The target is Protein LURP-one-related 7 from Arabidopsis thaliana: MADSETPYHPDPEDLRRIPVDLFASKKLPGLSSGDLGFADSSEHLVFILRKSSSSLKSLLDSSGVPLFSISRLHNGVWELHKGDVEKRKDLVLTVKRTSKRFSKTESEVSFAGESSENLVIKGVPFQKSCTIYSQDSIVAQTSLMYKLRQIYVGRSKFRLTIFPGSIDHSLVVAMVAIFLQG

The starting binder is a nanobody, numbered sequentially along its chain: ELQLVESGGGLVQAGGSLTVSCAASGFTFDDYAMGWSRQAPGKERELVAGITSGGSTYYADTVKGRFTISRDNAKNTLYLQMNSLKPEDTAMYYCAADQLFDSSGWEYFDYWGQGTQVTVSG

Predicted complex (target, then binder):
Amino acid sequence: MADSETPYHPDPEDLRRIPVDLFASKKLPGLSSGDLGFADSSEHLVFILRKSSSSLKSLLDSSGVPLFSISRLHNGVWELHKGDVEKRKDLVLTVKRTSKRFSKTESEVSFAGESSENLVIKGVPFQKSCTIYSQDSIVAQTSLMYKLRQIYVGRSKFRLTIFPGSIDHSLVVAMVAIFLQG
Amino acid sequence: ELQLVESGGGLVQAGGSLTVSCAASGFTFDDYAMGWSRQAPGKERELVAGITSGGSTYYADTVKGRFTISRDNAKNTLYLQMNSLKPEDTAMYYCAADQLFDSSGWEYFDYWGQGTQVTVSG
Repeated sequence: MADSETPYHPDPEDLRRIPVDLFASKKLPGLSSGDLGFADSSEHLVFILRKSSSSLKSLLDSSGVPLFSISRLHNGVWELHKGDVEKRKDLVLTVKRTSKRFSKTESEVSFAGESSENLVIKGVPFQKSCTIYSQDSIVAQTSLMYKLRQIYVGRSKFRLTIFPGSIDHSLVVAMVAIFLQG
Repeated sequence: ELQLVESGGGLVQAGGSLTVSCAASGFTFDDYAMGWSRQAPGKERELVAGITSGGSTYYADTVKGRFTISRDNAKNTLYLQMNSLKPEDTAMYYCAADQLFDSSGWEYFDYWGQGTQVTVSG
């Protein structure tokens, strides 16, 4: 097999064939006060959510490099842009609440450009409950962590399970962050 | 330092209405999810209602349609409007606050007030 790749690099597609768990927590190594971290099962930081205000937040990678800015418009629609809050680039998606019945909320995710189908998010934001659907398939789902061990589980607020698919994990985390706040 | 002070409790007749409020200080109120819990004599503490920083609400089944949670960010105040009150609503009502994704039920709220007593006579 002649190719330009090295045999030591794991195929990214293989890593996306199994569900990935991320654990939301405010107490992780390397996390600044006031940030919310999303870590893997070994407590290695993967994403950081940082607030500038109740209507403006940044999603960062594990090194603190801005990936997206999250902003809430006056009409209640949320926008996700590439880049940090100071130099926002292209609009990536919008999230709009489409239904609210007592505690149950539904929102629709619309991707910018000529993308295919919108996503639907259903859940109970206050209870950290949210499931992201692509048509009839589940893209990702949160679950509350039962406190099993004080050091690990007791410090995580919730688990986010991302199922195999084509949607970038950073976009899933951004959508969850938006839905649970709003 | 963060403080939560409840007020507005009292004695009310069954079928009546009452509003309790919670004054918050020492933090950026807009950034917190807020909630009301209650504890009746001899019973477990119960999460009654909650509201996210973005305004999404939660209600326990026992109060749906009768209670309304709201917040006034300009006054740093949380409200619970209680209508069609029943003797079973008699309890100490507690205000609670939680910042970002910290809430997973009443026992995980970061901050609590001292409570205000609501007594419903039949």

All structures and binding outcomes here are a model's predictions, not laboratory measurements.

The first mutant has tyrosine in place of Leu100, in the binder's CDR3 loop. The model cannot place the starting nanobody reliably on the target, so the leucine has no known partners. The mutant is probably a poorer predicted binder and is set aside. Its position is also uncertain, so an aromatic ring here does not by itself anchor the loop.

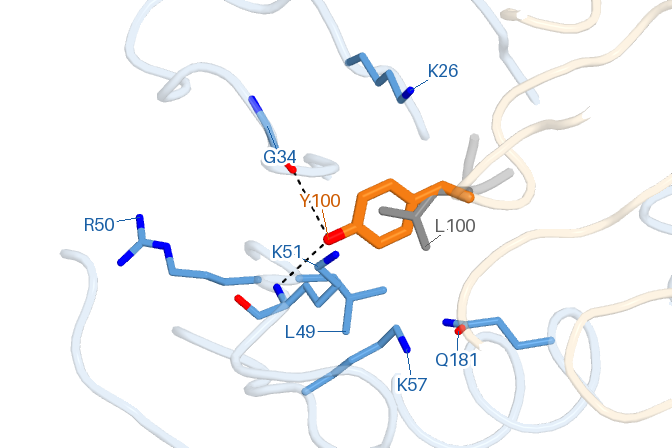
Tyrosine (orange) in place of binder Leu100 (gray), with target residues in blue, including Lys26, Gly34, Leu49 and Lys51. Only one of the repeated predictions is pictured each time, with dashes for its possible hydrogen bonds; a bond that most other predictions lack is treated as absent in the text.

The next mutant puts glutamate in place of both Asp102 and Phe109, CDR3 residues with no assignable contacts. Predicted affinity falls, and the starting design stays. No dependable structure explains why: lengthening one acid and trading a hydrophobic ring for another acid could each be responsible.

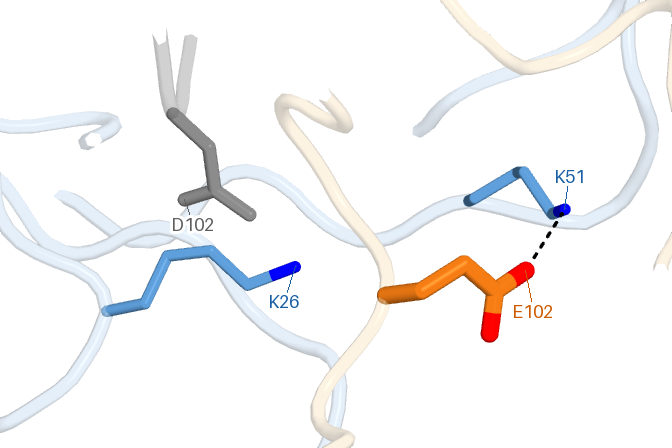
Glutamate in place of binder Asp102, with the old binder laid onto the new pose and target Lys26 and Lys51 drawn.

Again from the start, where contacts are undefined, CDR3 receives tryptophan in place of Leu100, tyrosine in place of Phe101 and tyrosine in place of Trp106. The mutant comes out about level in the prediction and is not kept. This arrangement of rings still leaves the binding mode unresolved.

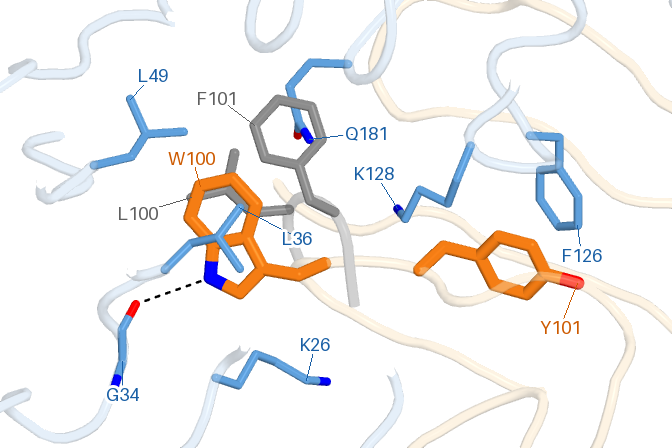
Tyrosine in place of binder Phe101 and tryptophan in place of Leu100, with the old binder overlaid on the new pose, near target Gly34, Leu36, Leu49 and Lys128.

In CDR1, glutamine goes in place of Asp30, whose partners are likewise unknown. Predicted affinity is essentially unchanged, and the aspartate stays. Removing this negative charge brings the model no closer to a settled complex.

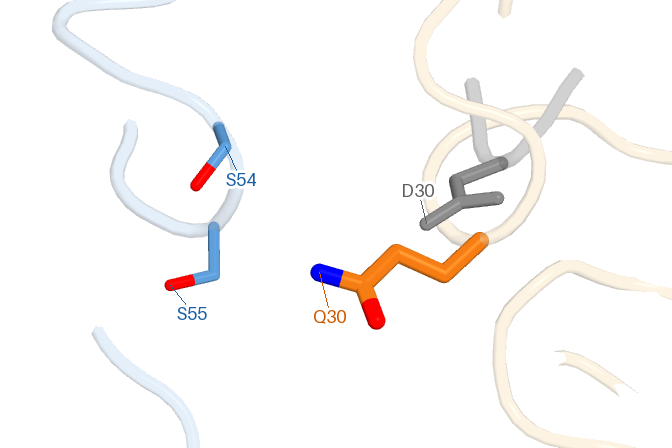
Glutamine in place of binder Asp30, with target Ser54 and Ser55.

Another mutant of the starting design has tyrosine in place of Leu100, tryptophan in place of Phe101 and tyrosine in place of Trp106, none of which had a defined contact. It is more likely to bind, by the model, and becomes the best design so far.

The nanobody now takes a definite position. Its Tyr100 lies against target Lys26, Gly34 and Asp35 and hydrogen-bonds to the backbone of Gly34 and Lys51. Its Trp101 nestles among target Leu36, Leu49, Lys128, Phe158, Ala177, Leu180 and Gln181, with a backbone hydrogen bond to Lys128. Binder Tyr106 makes no lasting contact. A large ring in that mostly hydrophobic pocket plausibly anchors the loop, though no single mutation can be credited.

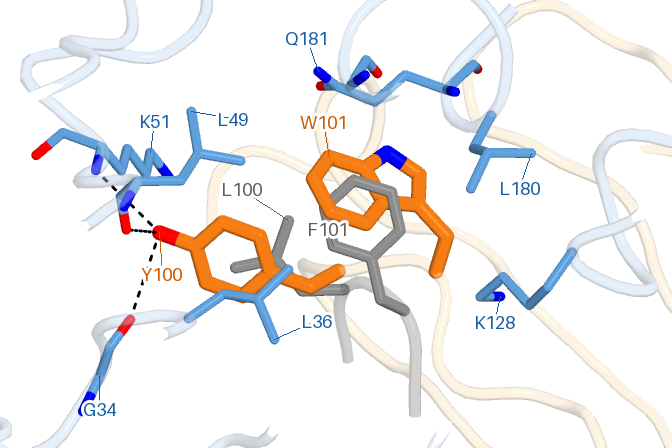
Tryptophan in place of binder Phe101 and tyrosine in place of Leu100, with target Gly34, Leu36, Leu49, Lys51 and Leu180.

This design next receives phenylalanine in place of Tyr100, tyrosine in place of Trp101 and tryptophan in place of Tyr106. The old residues respectively bond to the target's backbone, fill the pocket and touch nothing consistently. The mutant comes out behind in the prediction and is dropped, and the model can no longer place it. Losing the hydroxyl at 100 or bringing one into the hydrophobic pocket may be the cause.

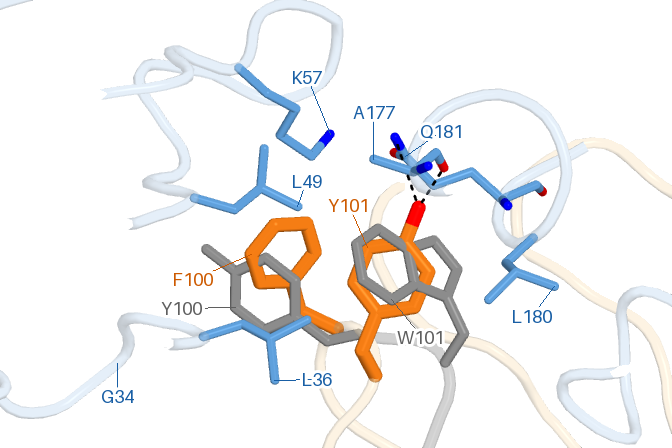
Tyrosine in place of binder Trp101 and phenylalanine in place of Tyr100, with target Gly34, Leu36, Leu49 and Leu180.

The following mutant has threonine in place of Ala33, phenylalanine in place of Trp101 and tryptophan in place of Tyr106. Ala33, in CDR1, only grazes target Phe126, while Trp101 occupies the pocket and Tyr106 has no regular partner. Predicted affinity falls, so the best design so far stands. The binding mode again becomes uncertain. A smaller ring in the pocket or crowding by the branched threonine might contribute, but the three mutations cannot be separated.

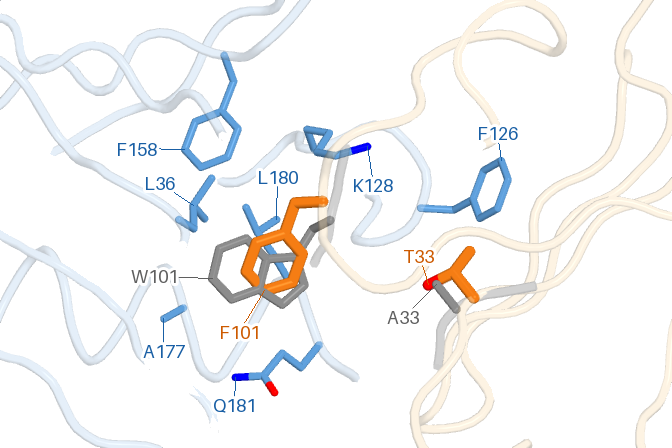
Phenylalanine in place of binder Trp101 and threonine in place of Ala33, with target Leu36, Phe126, Phe158 and Leu180.

Next come leucine in place of Ser53 and leucine in place of Tyr58, both in CDR2, with glutamine in place of Ser103 in CDR3. Binder Ser53 hydrogen-bonds to the backbone of target Gln181, Tyr58 rests on target Phe126 and Gln127, and Ser103 brushes target Lys128. This is a far poorer predicted binder and is discarded. No trustworthy contacts remain. Leucine offers neither serine's hydroxyl nor tyrosine's flat ring, so CDR2 may lose its hold.

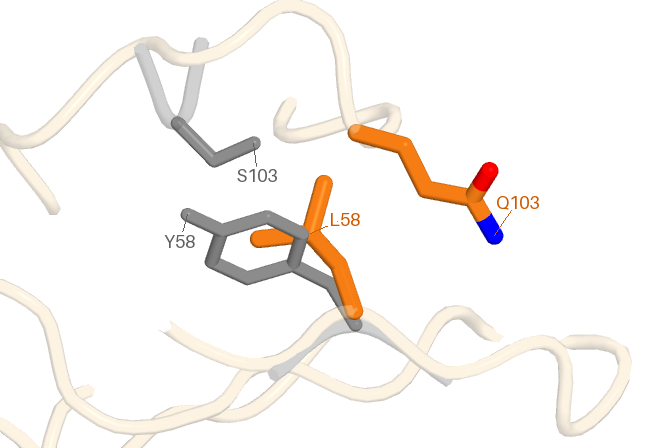
Glutamine in place of binder Ser103 and leucine in place of Tyr58, with the old binder laid onto the new pose and no target residue near enough to draw.

Another combination puts glutamate in place of Ser53, tryptophan in place of Tyr100 and tyrosine in place of Ser104. Ser53 bonds to target Gln181, Tyr100 lies against target Lys26, Gly34 and Asp35, and Ser104, in CDR3, has no stable partner. Predicted affinity rises sharply, and all three mutations are carried forward.

Binder Trp100 keeps the hydrogen bond to the backbone of target Gly34 and spreads across Lys26, Asp35, Leu36, Leu49, Lys51 and Lys57. Binder Tyr104 reaches target Leu144. Glu53 leans on target Gln181, and its backbone bonds to target Arg72 and the Gln181 backbone. Elsewhere, the backbone of binder Gln99 gains a bond to target Lys51, while binder Asp31 leaves target Ser54. The broad indole probably suits the leucines and the long lysine stems, though the gain belongs to the set.

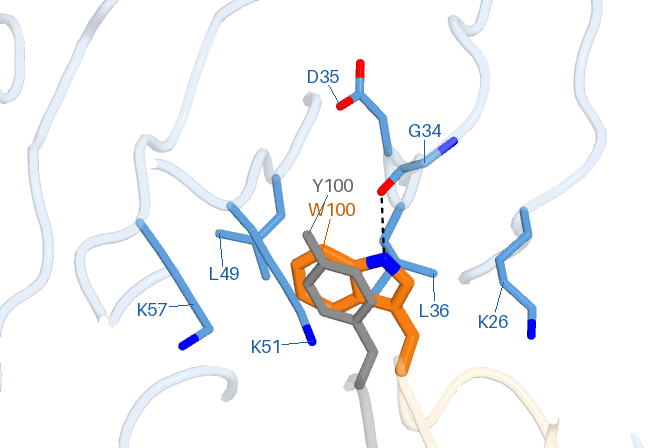
Tryptophan in place of binder Tyr100, with target Lys26, Gly34, Asp35, Leu36, Leu49, Lys51 and Lys57.

On that design, phenylalanine goes in place of Trp101, the pocket residue, and glycine in place of Asp102. The aspartate touches target Leu36 and Lys26, forming a salt bridge with the lysine and a hydrogen bond to its backbone. The mutant comes out ahead in the prediction and becomes the best design so far.

Phe101 keeps the pocket contacts except target Leu49 and also meets target Lys128, to which the Gly102 backbone bonds. New salt bridges join binder Asp98 to target Lys26 and binder Glu107 to target Lys128. Trp100 adds target Arg50, while Glu53 stops leaning on target Gln181. Phenylalanine at 101 was earlier part of a poorer mutant, so context seems to matter. It may suffice beside Trp100, with a flexible glycine letting the loop settle.

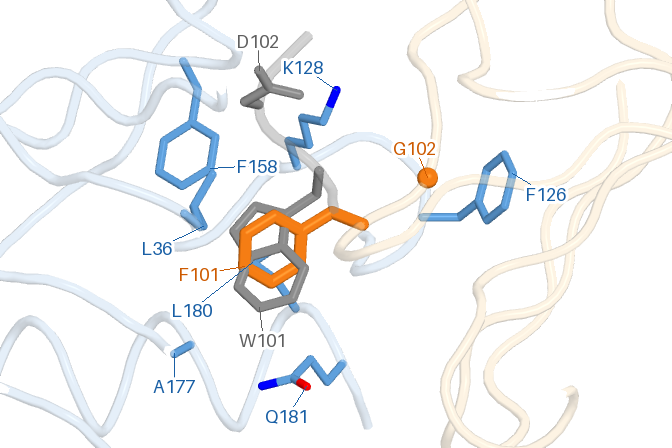
Phenylalanine in place of binder Trp101 and glycine in place of Asp102, with target Leu36, Lys128, Phe158, Ala177 and Leu180.

A single mutation follows, alanine in place of Gly35, a CDR1 residue with no persistent target contact. The mutant is slightly more likely to bind, by the model, and is kept. The new methyl group just reaches target Phe126, while binder Glu107 loses its salt bridge to target Lys128. Alanine may fill a small gap or stiffen the backbone.

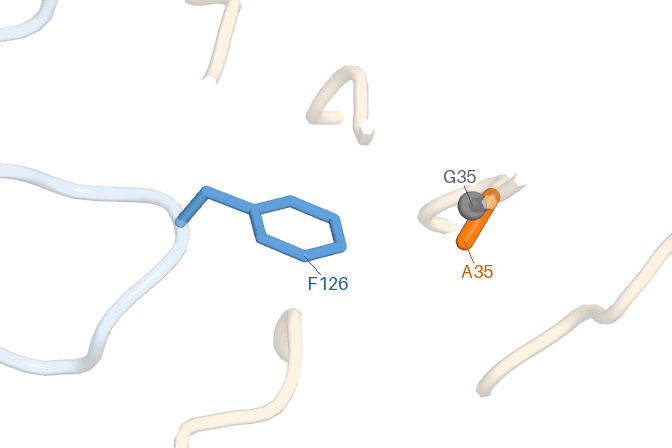
Alanine in place of binder Gly35, with target Phe126.

Also in CDR1, arginine goes in place of Phe27, which does not engage the target. Predicted affinity holds about steady, and the mutation is not adopted. The arginine finds no partner either. Binder Asp30, Gly102 and Tyr106 register contacts with target Ser54, Lys128 and Tyr146, respectively, while binder Gly54, Thr57 and Tyr58 lose hydrogen bonds to target Arg97, Lys100 and Gln127. These shifts may cancel out.

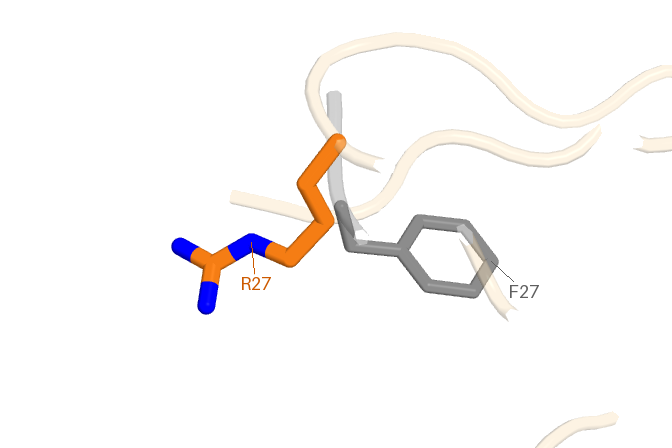
Arginine in place of binder Phe27, with no target residue close enough to show.

Arginine in place of Phe27 is then combined with tryptophan in place of Tyr106 and glutamine in place of Glu107. None of the old residues holds a regular contact in the best design so far. The mutant is about as good a predicted binder and is not carried forward. The new side chains also stay off the target, although binder Trp100 picks up target Lys26. These positions appear tolerant because they contribute little to the interface.

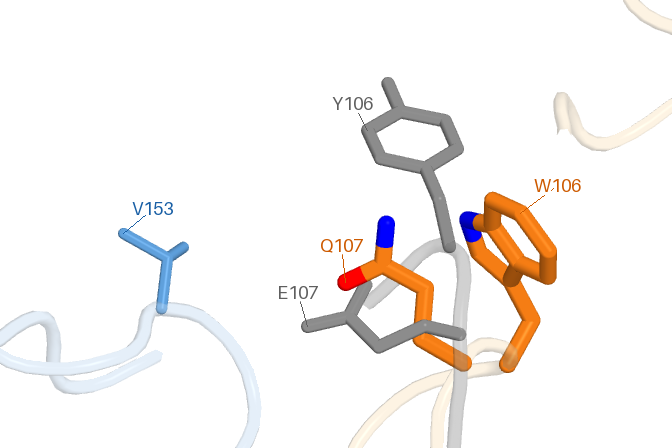
Glutamine in place of binder Glu107 and tryptophan in place of Tyr106, with target Val153.

In CDR2, phenylalanine goes in place of Gly50, which lightly touches target Phe126. The mutant is less likely to bind, by the model, and the glycine stays. The new ring does press on Phe126, but binder Thr52 loses its contact with target Pro125 and Phe126, and Glu53 loses a salt bridge to target Lys57. Binder Thr28, Asp30 and Asp31 gain contacts with target Ser55, Arg72 and Lys57, respectively. The added bulk probably displaces a loop that already fitted.

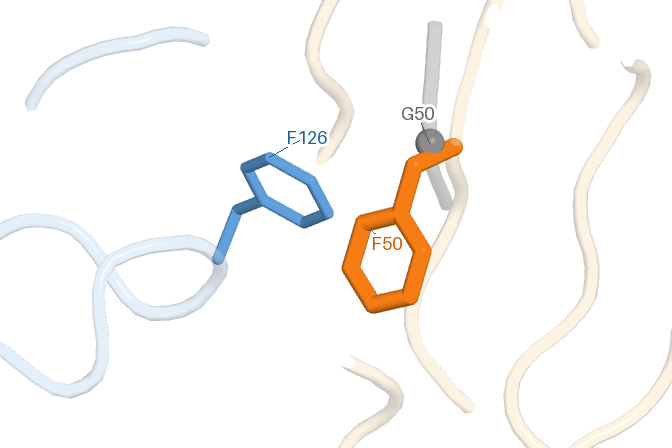
Phenylalanine in place of binder Gly50, with target Phe126.

The best design overall is the one that gained alanine at 35: ELQLVESGGGLVQAGGSLTVSCAASGFTFDDYAMAWSRQAPGKERELVAGITEGGSTYYADTVKGRFTISRDNAKNTLYLQMNSLKPEDTAMYYCAADQWFGSYGYEYFDYWGQGTQVTVSG

It differs from the start by Ala35, Glu53, Trp100, Gly102, Tyr104 and Tyr106, with position 101 back to phenylalanine. It is a far better predicted binder than the starting nanobody, and its interface is modelled with confidence.

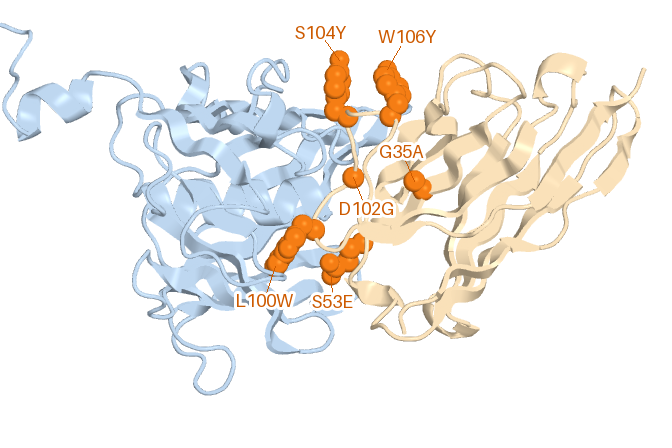
The whole final complex, with the target pale blue, the binder pale orange and the side chains that differ from the start as orange spheres.

Against this target, the predictions favor neighboring aromatic residues in CDR3. Tryptophan at 100 covers target Leu36, Leu49 and nearby lysines while bonding to the Gly34 backbone. Phenylalanine or tryptophan at 101, depending on its neighbors, fills the pocket lined by target Leu36, Phe158, Ala177 and Leu180. The favored loop also has glycine at 102, tyrosine at 104 against target Leu144, and acids at 98 and 110 paired with target Lys26.

A second patch centers on target Phe126, which is surrounded by binder Leu47, Thr52, Tyr58 and Phe109, while the CDR2 backbone bonds to target Gln181. Here the predictions favor small residues at binder positions 35 and 50, whereas 27, 106 and 107, off the interface, tolerate the changes tried in the improved design. They argue against a bulky ring at 50. Less certainly, since these came only in combinations, they also argue against tyrosine at 101, leucines at 53 and 58, and an acid at 109.